Mutations in a minibinder against an Imm33-like domain-containing protein

The target was an Imm33-like domain-containing protein from Pseudomonadota.

Target sequence: MRVRKEQSVCEWQGVTPDRPQSGSKVGIALGTLGLQPINGLRVKPENGTNGWYLWCGMEWSEADDFFSPLHVGHITDYLPEVVGYLDLPPGYRFYIDGNNFEDVWLDSELICT

Starting binder sequence: QSPKAALAILFTLLAQLARARRNGASRERIREIERRIEEYWAAADRTTDEMVDEYVERELRRRGLRR

Structure prediction before any mutation:
């Protein structure tokens, strides 16, 4: 249970929501589903993406297919815990675990060109 | 490679690029990732929404995460 449940994540962070475009895709590490913690980061959107990359557990893999595309509207079928974070604008990261811990922060290096 | 596999590789390369930039990787490493992204871009362009849905279901079954 998050301590800030009266507010949205964007309200808590003081940012204007940047809702992913309908029909856009995230990268999701399907093989990590069920692990903790849950991580997300958002980079500048490319064609057909919304910039989100989601994985579970502590480690990225360098495997060529670690991430799979997933329609943003289907995330609730696989990783409903992240849905409230997806309005965070590019540059934002989050880390959530099963002990009600959450960390949300801006990593401006994600959006540098 | 099929367009669906190419799209998964593209998403992984985009994530690798973001991590490399964030971590201050060398210009050579970043150019390598960018070059690979360009290789997969055209194949990804040909992938339909229905093909993405099919790929996800197949990958979940292959990994034992869906019936």
């Amino acid at each position: 249970m998050r301590v800030r449940k009266e507010q949205s994540v964007c309200e808590w962070q003081g940012v204007t929501p940047d809702r992913p475009q309908s029909g856009s895709k995230v990268g999701i590490a399907l093989g990590t589903l069920g692990l903790q913690p849950i991580n997300g980061l958002r980079v500048k959107p490319e064609n057909g993406t919304n910039g989100w990359y989601l994985w579970c557990g502590m480690e990225w893999s360098e495997a060529d297919d670690f991430f799979s595309p997933l329609h943003v509207g289907h995330i609730t079928d696989y990783l409903p815990e992240v849905v409230g974070y997806l309005d965070l604008p590019p540059g934002y990261r989050f880390y959530i675990d099963g002990n009600n811990f959450e960390d949300v922060w801006l990593d401006s290096e994600l959006i540098c060109t | 490679q099929s367009p669906k596999a190419a799209l998964a590789i593209l998403f992984t390369l985009l994530a690798q690029l973001a991590r490399a930039r964030r971590n201050g990787a060398s210009r050579e490493r970043i150019r390598e990732i960018e070059r690979r992204i360009e290789e997969y871009w055209a194949a990804a362009d040909r992938t339909t929404d229905e093909m993405v849905d099919e790929y996800v279901e197949r990958e979940l079954r292959r990994r034992g995460l869906r019936r």

None of these binders was made or assayed; every structure and every effect on binding is a prediction.

The first variant carried I9->A, in the binder's first helix, and was expected to be a far weaker binder than the starting sequence. I9 had only grazed the target's D64, yet with alanine there the binder could no longer be placed on the target with confidence. So slight a contact hardly explains the loss, although the larger side chain may have helped to steady the helix. The starting design remained the parent sequence.

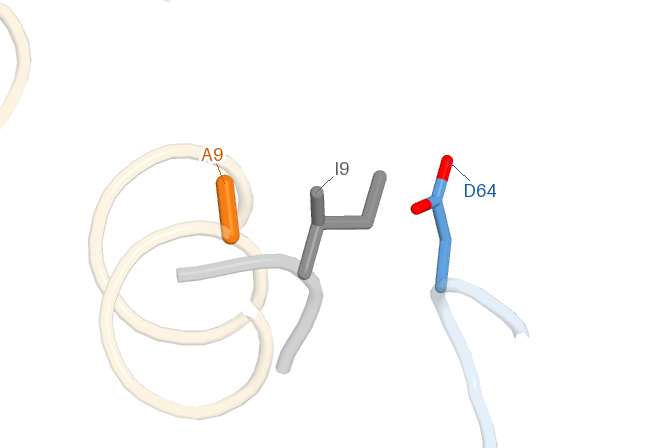
The I9->A site, with the old side chain in gray, the new one in orange and the target's D64 in blue. Only one of the repeated predictions is pictured each time, with dashes for its possible hydrogen bonds; the text follows the consensus of the predictions, so the two can differ.

Q16->A, two turns further along the same helix, also gave a much weaker predicted binder. The glutamine had rested lightly against the target's W60, E62 and A63, and without it no reliable binding mode emerged. Its length and polar tip may have suited this partly acidic loop in a way that a methyl group could not.

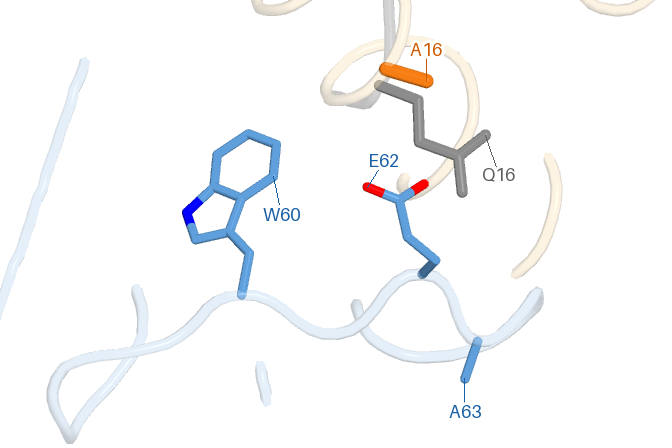
Q16->A laid onto the parent's pose, with target residues W60, E62 and A63.

With A8->L, again in the first helix, the expected binding fell sharply. A8 had sat just within reach of the target's D64, F67, S68 and P69, whereas the leucine variant had no well-defined position on the target. A small residue with light contacts on several sides often marks a close approach between two chains, and leucine was probably too bulky for the gap.

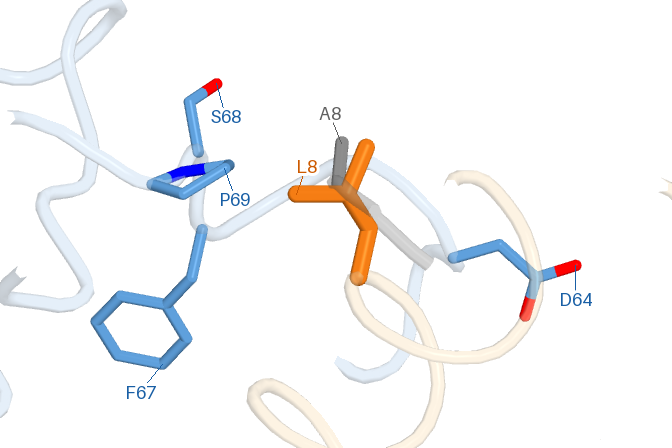
A8->L beside target residues D64, F67, S68 and P69.

In the second helix, R29->M was expected to make the binder far weaker. The arginine had made only marginal contact with the target's E62, and the methionine variant could not be docked convincingly. Losing a positive charge near an acidic loop may have cost some longer-range attraction, but the direct contact was too faint to settle the cause.

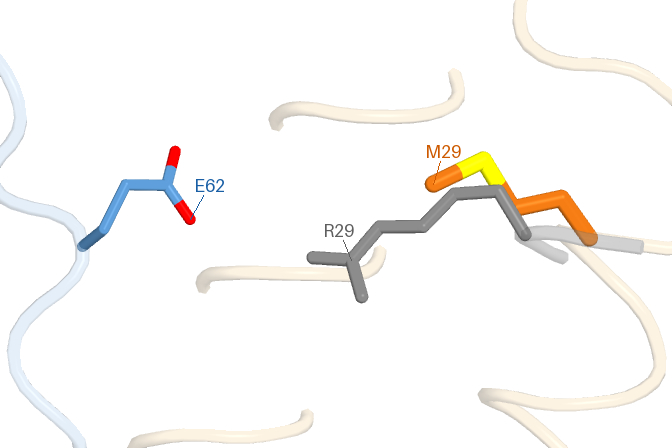
R29->M superposed on the parent's pose, with the target's E62.

The next mutation, E59->L in the third helix, likewise produced a much weaker binder in the prediction. E59 had lain close to the target's D65, a pairing of like charges that one might think worth removing. With leucine in its place, however, the bound arrangement became uncertain. The contacts did not account for this result.

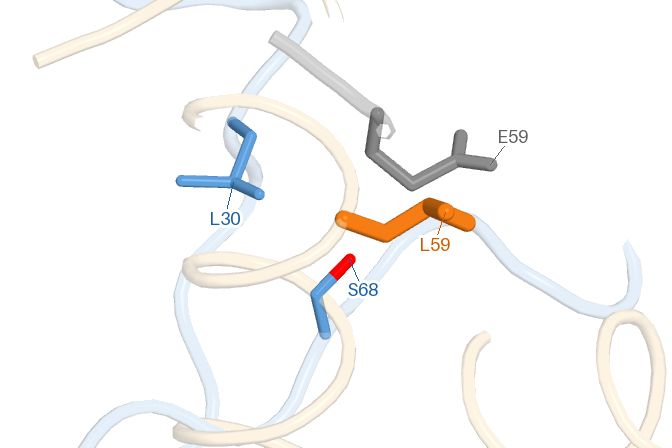
E59->L laid onto the parent's pose, with target residues L30 and S68.

L7->N, near the start of the first helix, was predicted to weaken binding greatly. L7 had packed against the ring of the target's P69, as had the binder's F11, V52 and Y55, and the asparagine variant found no dependable fit. Asparagine is close to leucine in size but polar, so the likely cost was the disruption of this hydrophobic cluster.

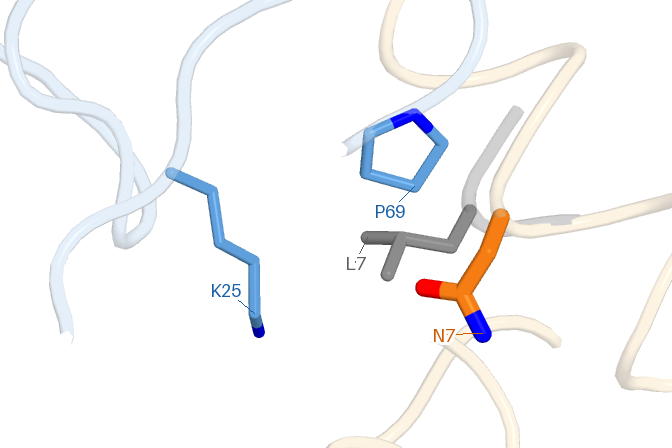
L7->N with the target's K25 and P69.

The variant with F11->Y, one turn along, was expected to be a far weaker binder than the parent sequence. F11 had lain across the target's K25, V26, G27, T49 and P69, and adding a hydroxyl to its ring left the complex poorly defined. In this sequence background, the interface may have been unable to absorb the cost of fitting a polar group into so closely packed a site.

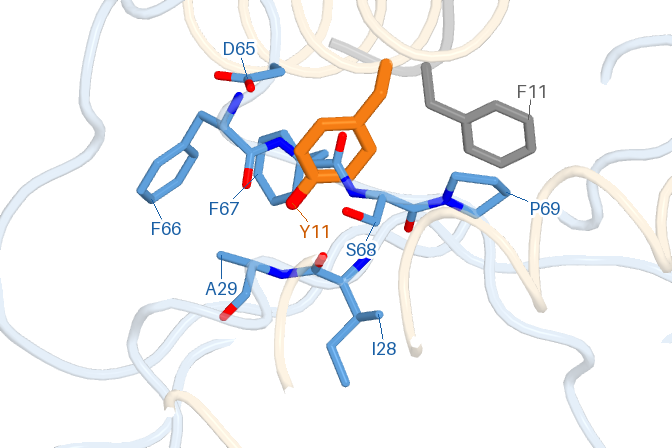
F11->Y superposed on the parent's pose, with target residues I28, A29 and D65 through P69.

L65->F, in the binder's C-terminal loop, left the expected binding about where it was. Leucine had brushed the target's L30 and G31, while phenylalanine packed against the target's L33. Meanwhile the target's Y78 lost its hydrogen bond from the binder's E57 and its packing with the binder's R66. The gain and the losses may have cancelled, and the mutation was not kept.

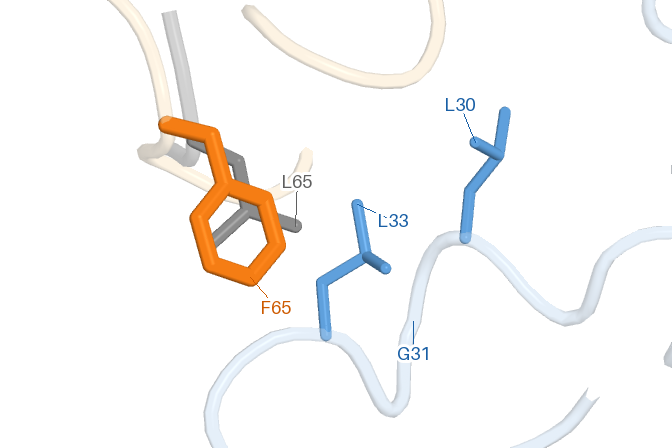
L65->F among target residues L30, G31 and L33.

Nearby, at the end of the third helix, R63->A gave a binder expected to be neither stronger nor weaker. The arginine's packing against the target's G31 dwindled to a light touch, and the hydrogen bond from the binder's E57 to the target's Y78 again disappeared. Neither interaction seemed to contribute much. The parent sequence was still the starting one.

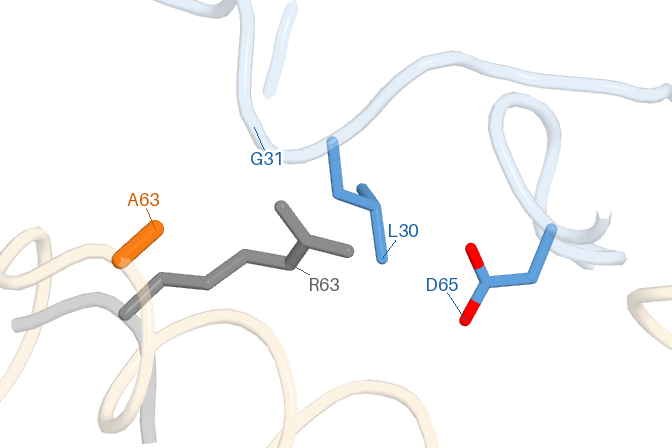
R63->A with target residues L30, G31 and D65.

Back in the first helix, the R19->M variant was expected to be a stronger binder. Arginine had packed against the target's W60 and formed a salt bridge with its E62; methionine kept the packing and gave up the bridge. Elsewhere the binder's L65 settled against the target's G31, while its R66 stopped packing against the target's Y78. The tryptophan was probably the partner that mattered, and a flexible, nonpolar side chain could cover it without the cost of partly burying a charge. This variant became the parent sequence.

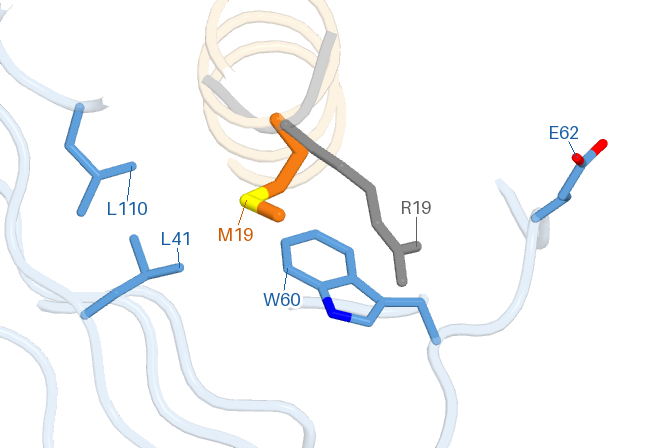
R19->M with the target's L41, W60, E62 and L110.

On the new parent, L14->M in the first helix made no appreciable difference to predicted binding. Leucine had skimmed the target's T49 and Y53, and methionine did the same while just reaching E46. The binder's R66 also regained its packing against the target's Y78. One loosely engaged hydrophobic side chain apparently served as well as the other, and L14 stayed.

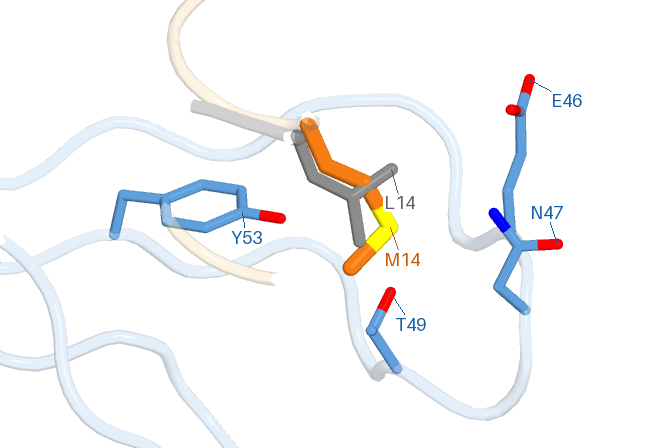
L14->M near target residues E46, N47, T49 and Y53.

Position 19 was then changed again, by M19->Y, and the result was expected to be a much weaker binder. Where methionine had lain against the target's W60, tyrosine gave no trustworthy complex. Arginine and methionine are both unbranched and flexible, which suggests that the space beside this tryptophan accepted a slender chain much more readily than a rigid ring. M19 was retained.

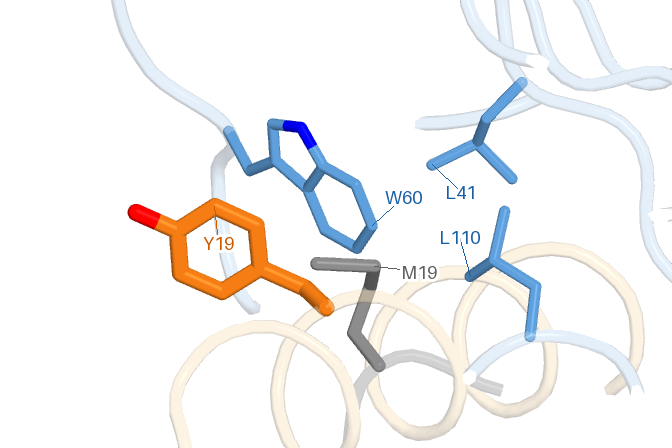
M19->Y with target residues L41, W60 and L110.

K4->A, at the beginning of the first helix, yielded a far stronger predicted binder. The lysine had made no consistent contact with the target, and the alanine merely grazed the target's P69. The larger changes lay elsewhere: in the binder's second helix, W41 gained a backbone hydrogen bond to the target's N47, and A44 packed against the same residue. The binder's F11 and L65 lost their packing with the target's G27 and G31, respectively.

The benefit was therefore probably indirect. Alanine favors helix formation, and a positive charge is poorly placed at a helix's N-terminal end, so the mutation may have steadied the binder or let it seat a little differently. K4->A joined R19->M in the parent sequence.

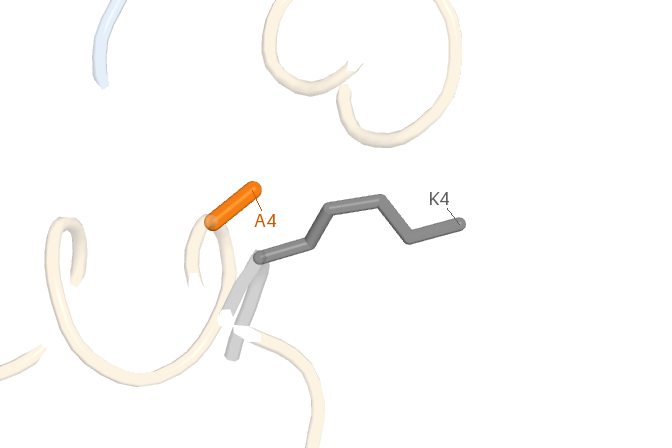
The K4->A site, with no target residue near enough to be drawn.

F11->Y was next made on this parent, and the variant was expected to bind about equally well. Tyrosine packed against the target's K25, V26, T49 and P69, just as phenylalanine had. The binder's L65 returned to the target's G31, and its R66 lost a hydrogen bond to the target's Y78. The contrast with the earlier F11->Y variant suggests that a better-seated binder could accommodate a hydroxyl that the starting design could not. It offered no advantage, though, and F11 stayed.

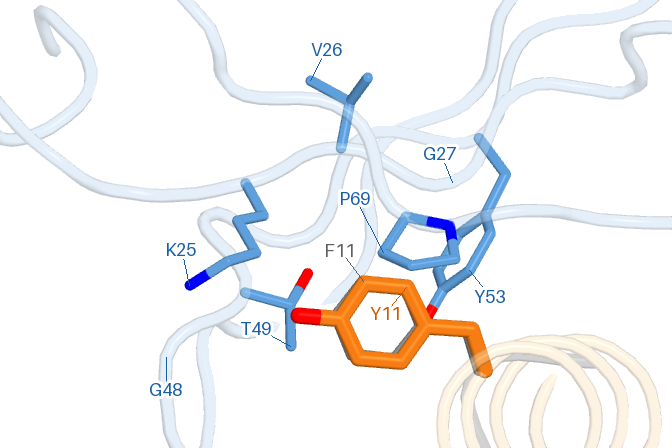
F11->Y surrounded by target residues K25, V26, G27, G48, T49, Y53 and P69.

At the same position, F11->Q was expected to give a far weaker binder. The phenyl ring's broad contact with the target's K25, V26, T49 and P69 gave way to a complex that could not be modelled with confidence. Since this parent had tolerated tyrosine, the essential feature was most likely the flat aromatic surface, which a polar, flexible glutamine lacks.

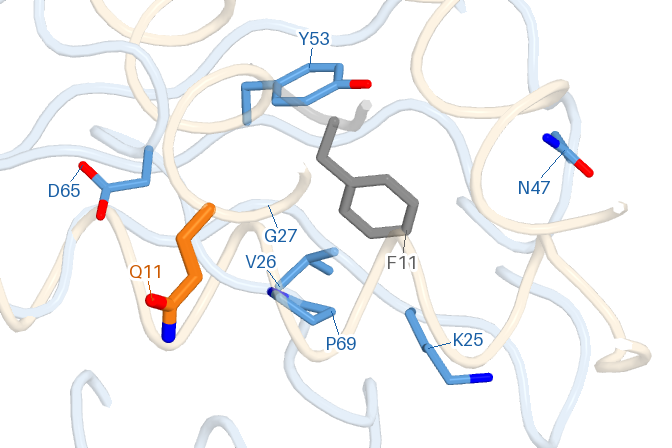
F11->Q laid onto the parent's pose, with target residues K25, V26, G27, N47, Y53, D65 and P69.

I9->A was also repeated in this background, where it made a weaker predicted binder. Both side chains only brushed the target's D64, but this time the complex remained defined and showed shifts elsewhere. The binder's T12 lost its hydrogen bond to the backbone of the target's F66, and its W41 and A44 lost their hydrogen bond and packing with the target's N47. In exchange, the binder's F11 packed against the target's G27, its Q16 bonded to the backbone of the target's E62, and its R62 formed a salt bridge with the target's D65. These gains did not compensate, so I9, which may have helped position the helices, was kept.

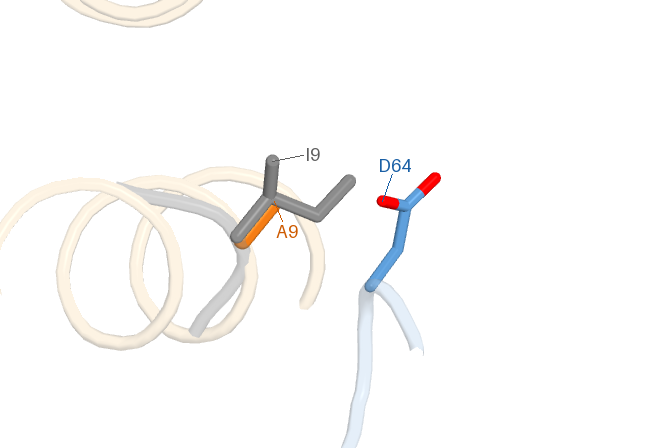
I9->A next to the target's D64.

With D49->E, early in the third helix, the design was expected to be a weaker binder. Glutamate preserved the packing and backbone hydrogen bond with the target's H71 but lost the aspartate's salt bridge to the target's K25. The binder's D53 gained a hydrogen bond to the target's H74 and its V56 packed against the target's Y78, while its W41 lost the bond to the target's N47. As the charge was unchanged, the extra methylene probably carried the carboxylate out of register with the lysine.

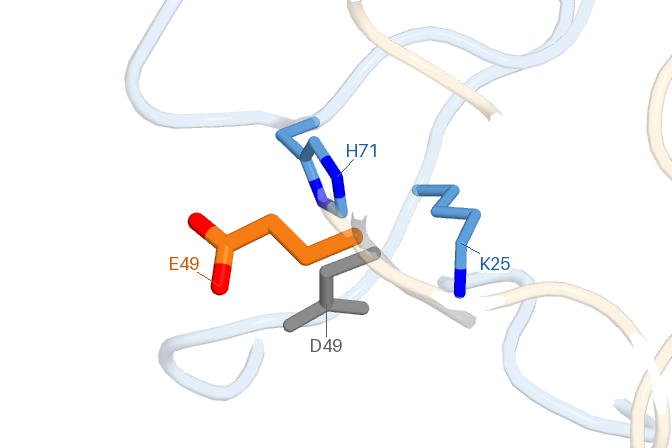
D49->E with the target's K25 and H71.

Further along that helix, Y55->D brought a large drop in expected binding. Tyrosine had packed against the target's P69, whereas aspartate made no lasting contact. The binder's W41 and A44 lost their interactions with the target's N47, and its D49 lost the backbone hydrogen bond to the target's H71. New contacts from the binder's F11 to the target's G27, and from its V56 and E57 to the target's Y78, did not make up the difference. A short, charged side chain presumably left the proline partly uncovered, and may also have been repelled by the target's nearby D65.

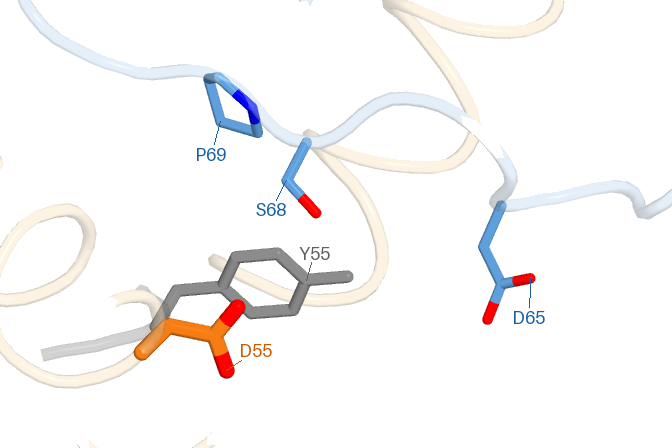
Y55->D beside target residues D65, S68 and P69.

The A8->S variant, in the first helix, was expected to be on a par with the parent sequence. Where alanine had lightly touched the target's D64, F67, S68 and P69, serine formed hydrogen bonds to the backbone of the target's D65 and F67. Those bonds may only have repaid the cost of taking the hydroxyl out of water. Together with the leucine result on the starting design, this pointed to small size as the main requirement, and A8 stayed.

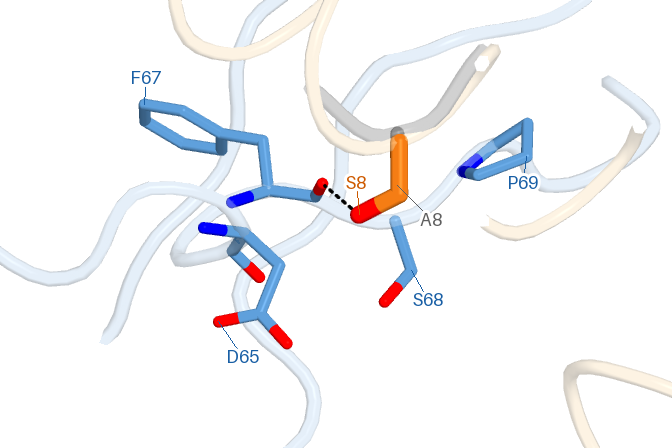
A8->S with target residues D65, F67, S68 and P69.

The best design overall carried K4->A and R19->M. It had a confidently predicted interface and was expected to be a far stronger binder than the starting design.

Final binder sequence: QSPAAALAILFTLLAQLAMARRNGASRERIREIERRIEEYWAAADRTTDEMVDEYVERELRRRGLRR

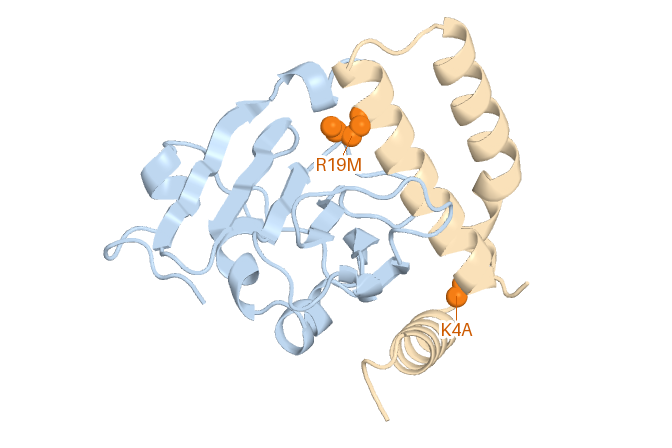
The whole final complex, with the target in pale blue, the binder in pale orange and the side chains that differ from the start as orange spheres.

Taken together, the predictions favored a binder that surrounded the target's P69 with hydrophobic side chains from its first and third helices: L7, V52, Y55 and an aromatic ring at position 11, most dependably phenylalanine. They also favored a small residue at binder position 8, a flexible nonpolar one at 19 against the target's W60, and aspartate at 49 to pair with the target's K25. Alanine was preferred to lysine at position 4, and came with new contacts from the second helix to the target's N47. In the final model, the binder's T12 bonded to the target's backbone, its A15 packed against the target's Y53, W60 and F67, and its R22 and R36 formed salt bridges with the target's D107 and D64, although no variant probed these positions.

The predictions disfavored asparagine at binder position 7, glutamine at 11 and aspartate at 55, all polar replacements in the hydrophobic cluster, as well as bulk at 8, a tyrosine ring at 19 and a longer acid at 49. They also favored keeping I9 and, at least in the starting background, Q16, R29 and E59, even though the contacts of these binder residues looked slight or unfavorable.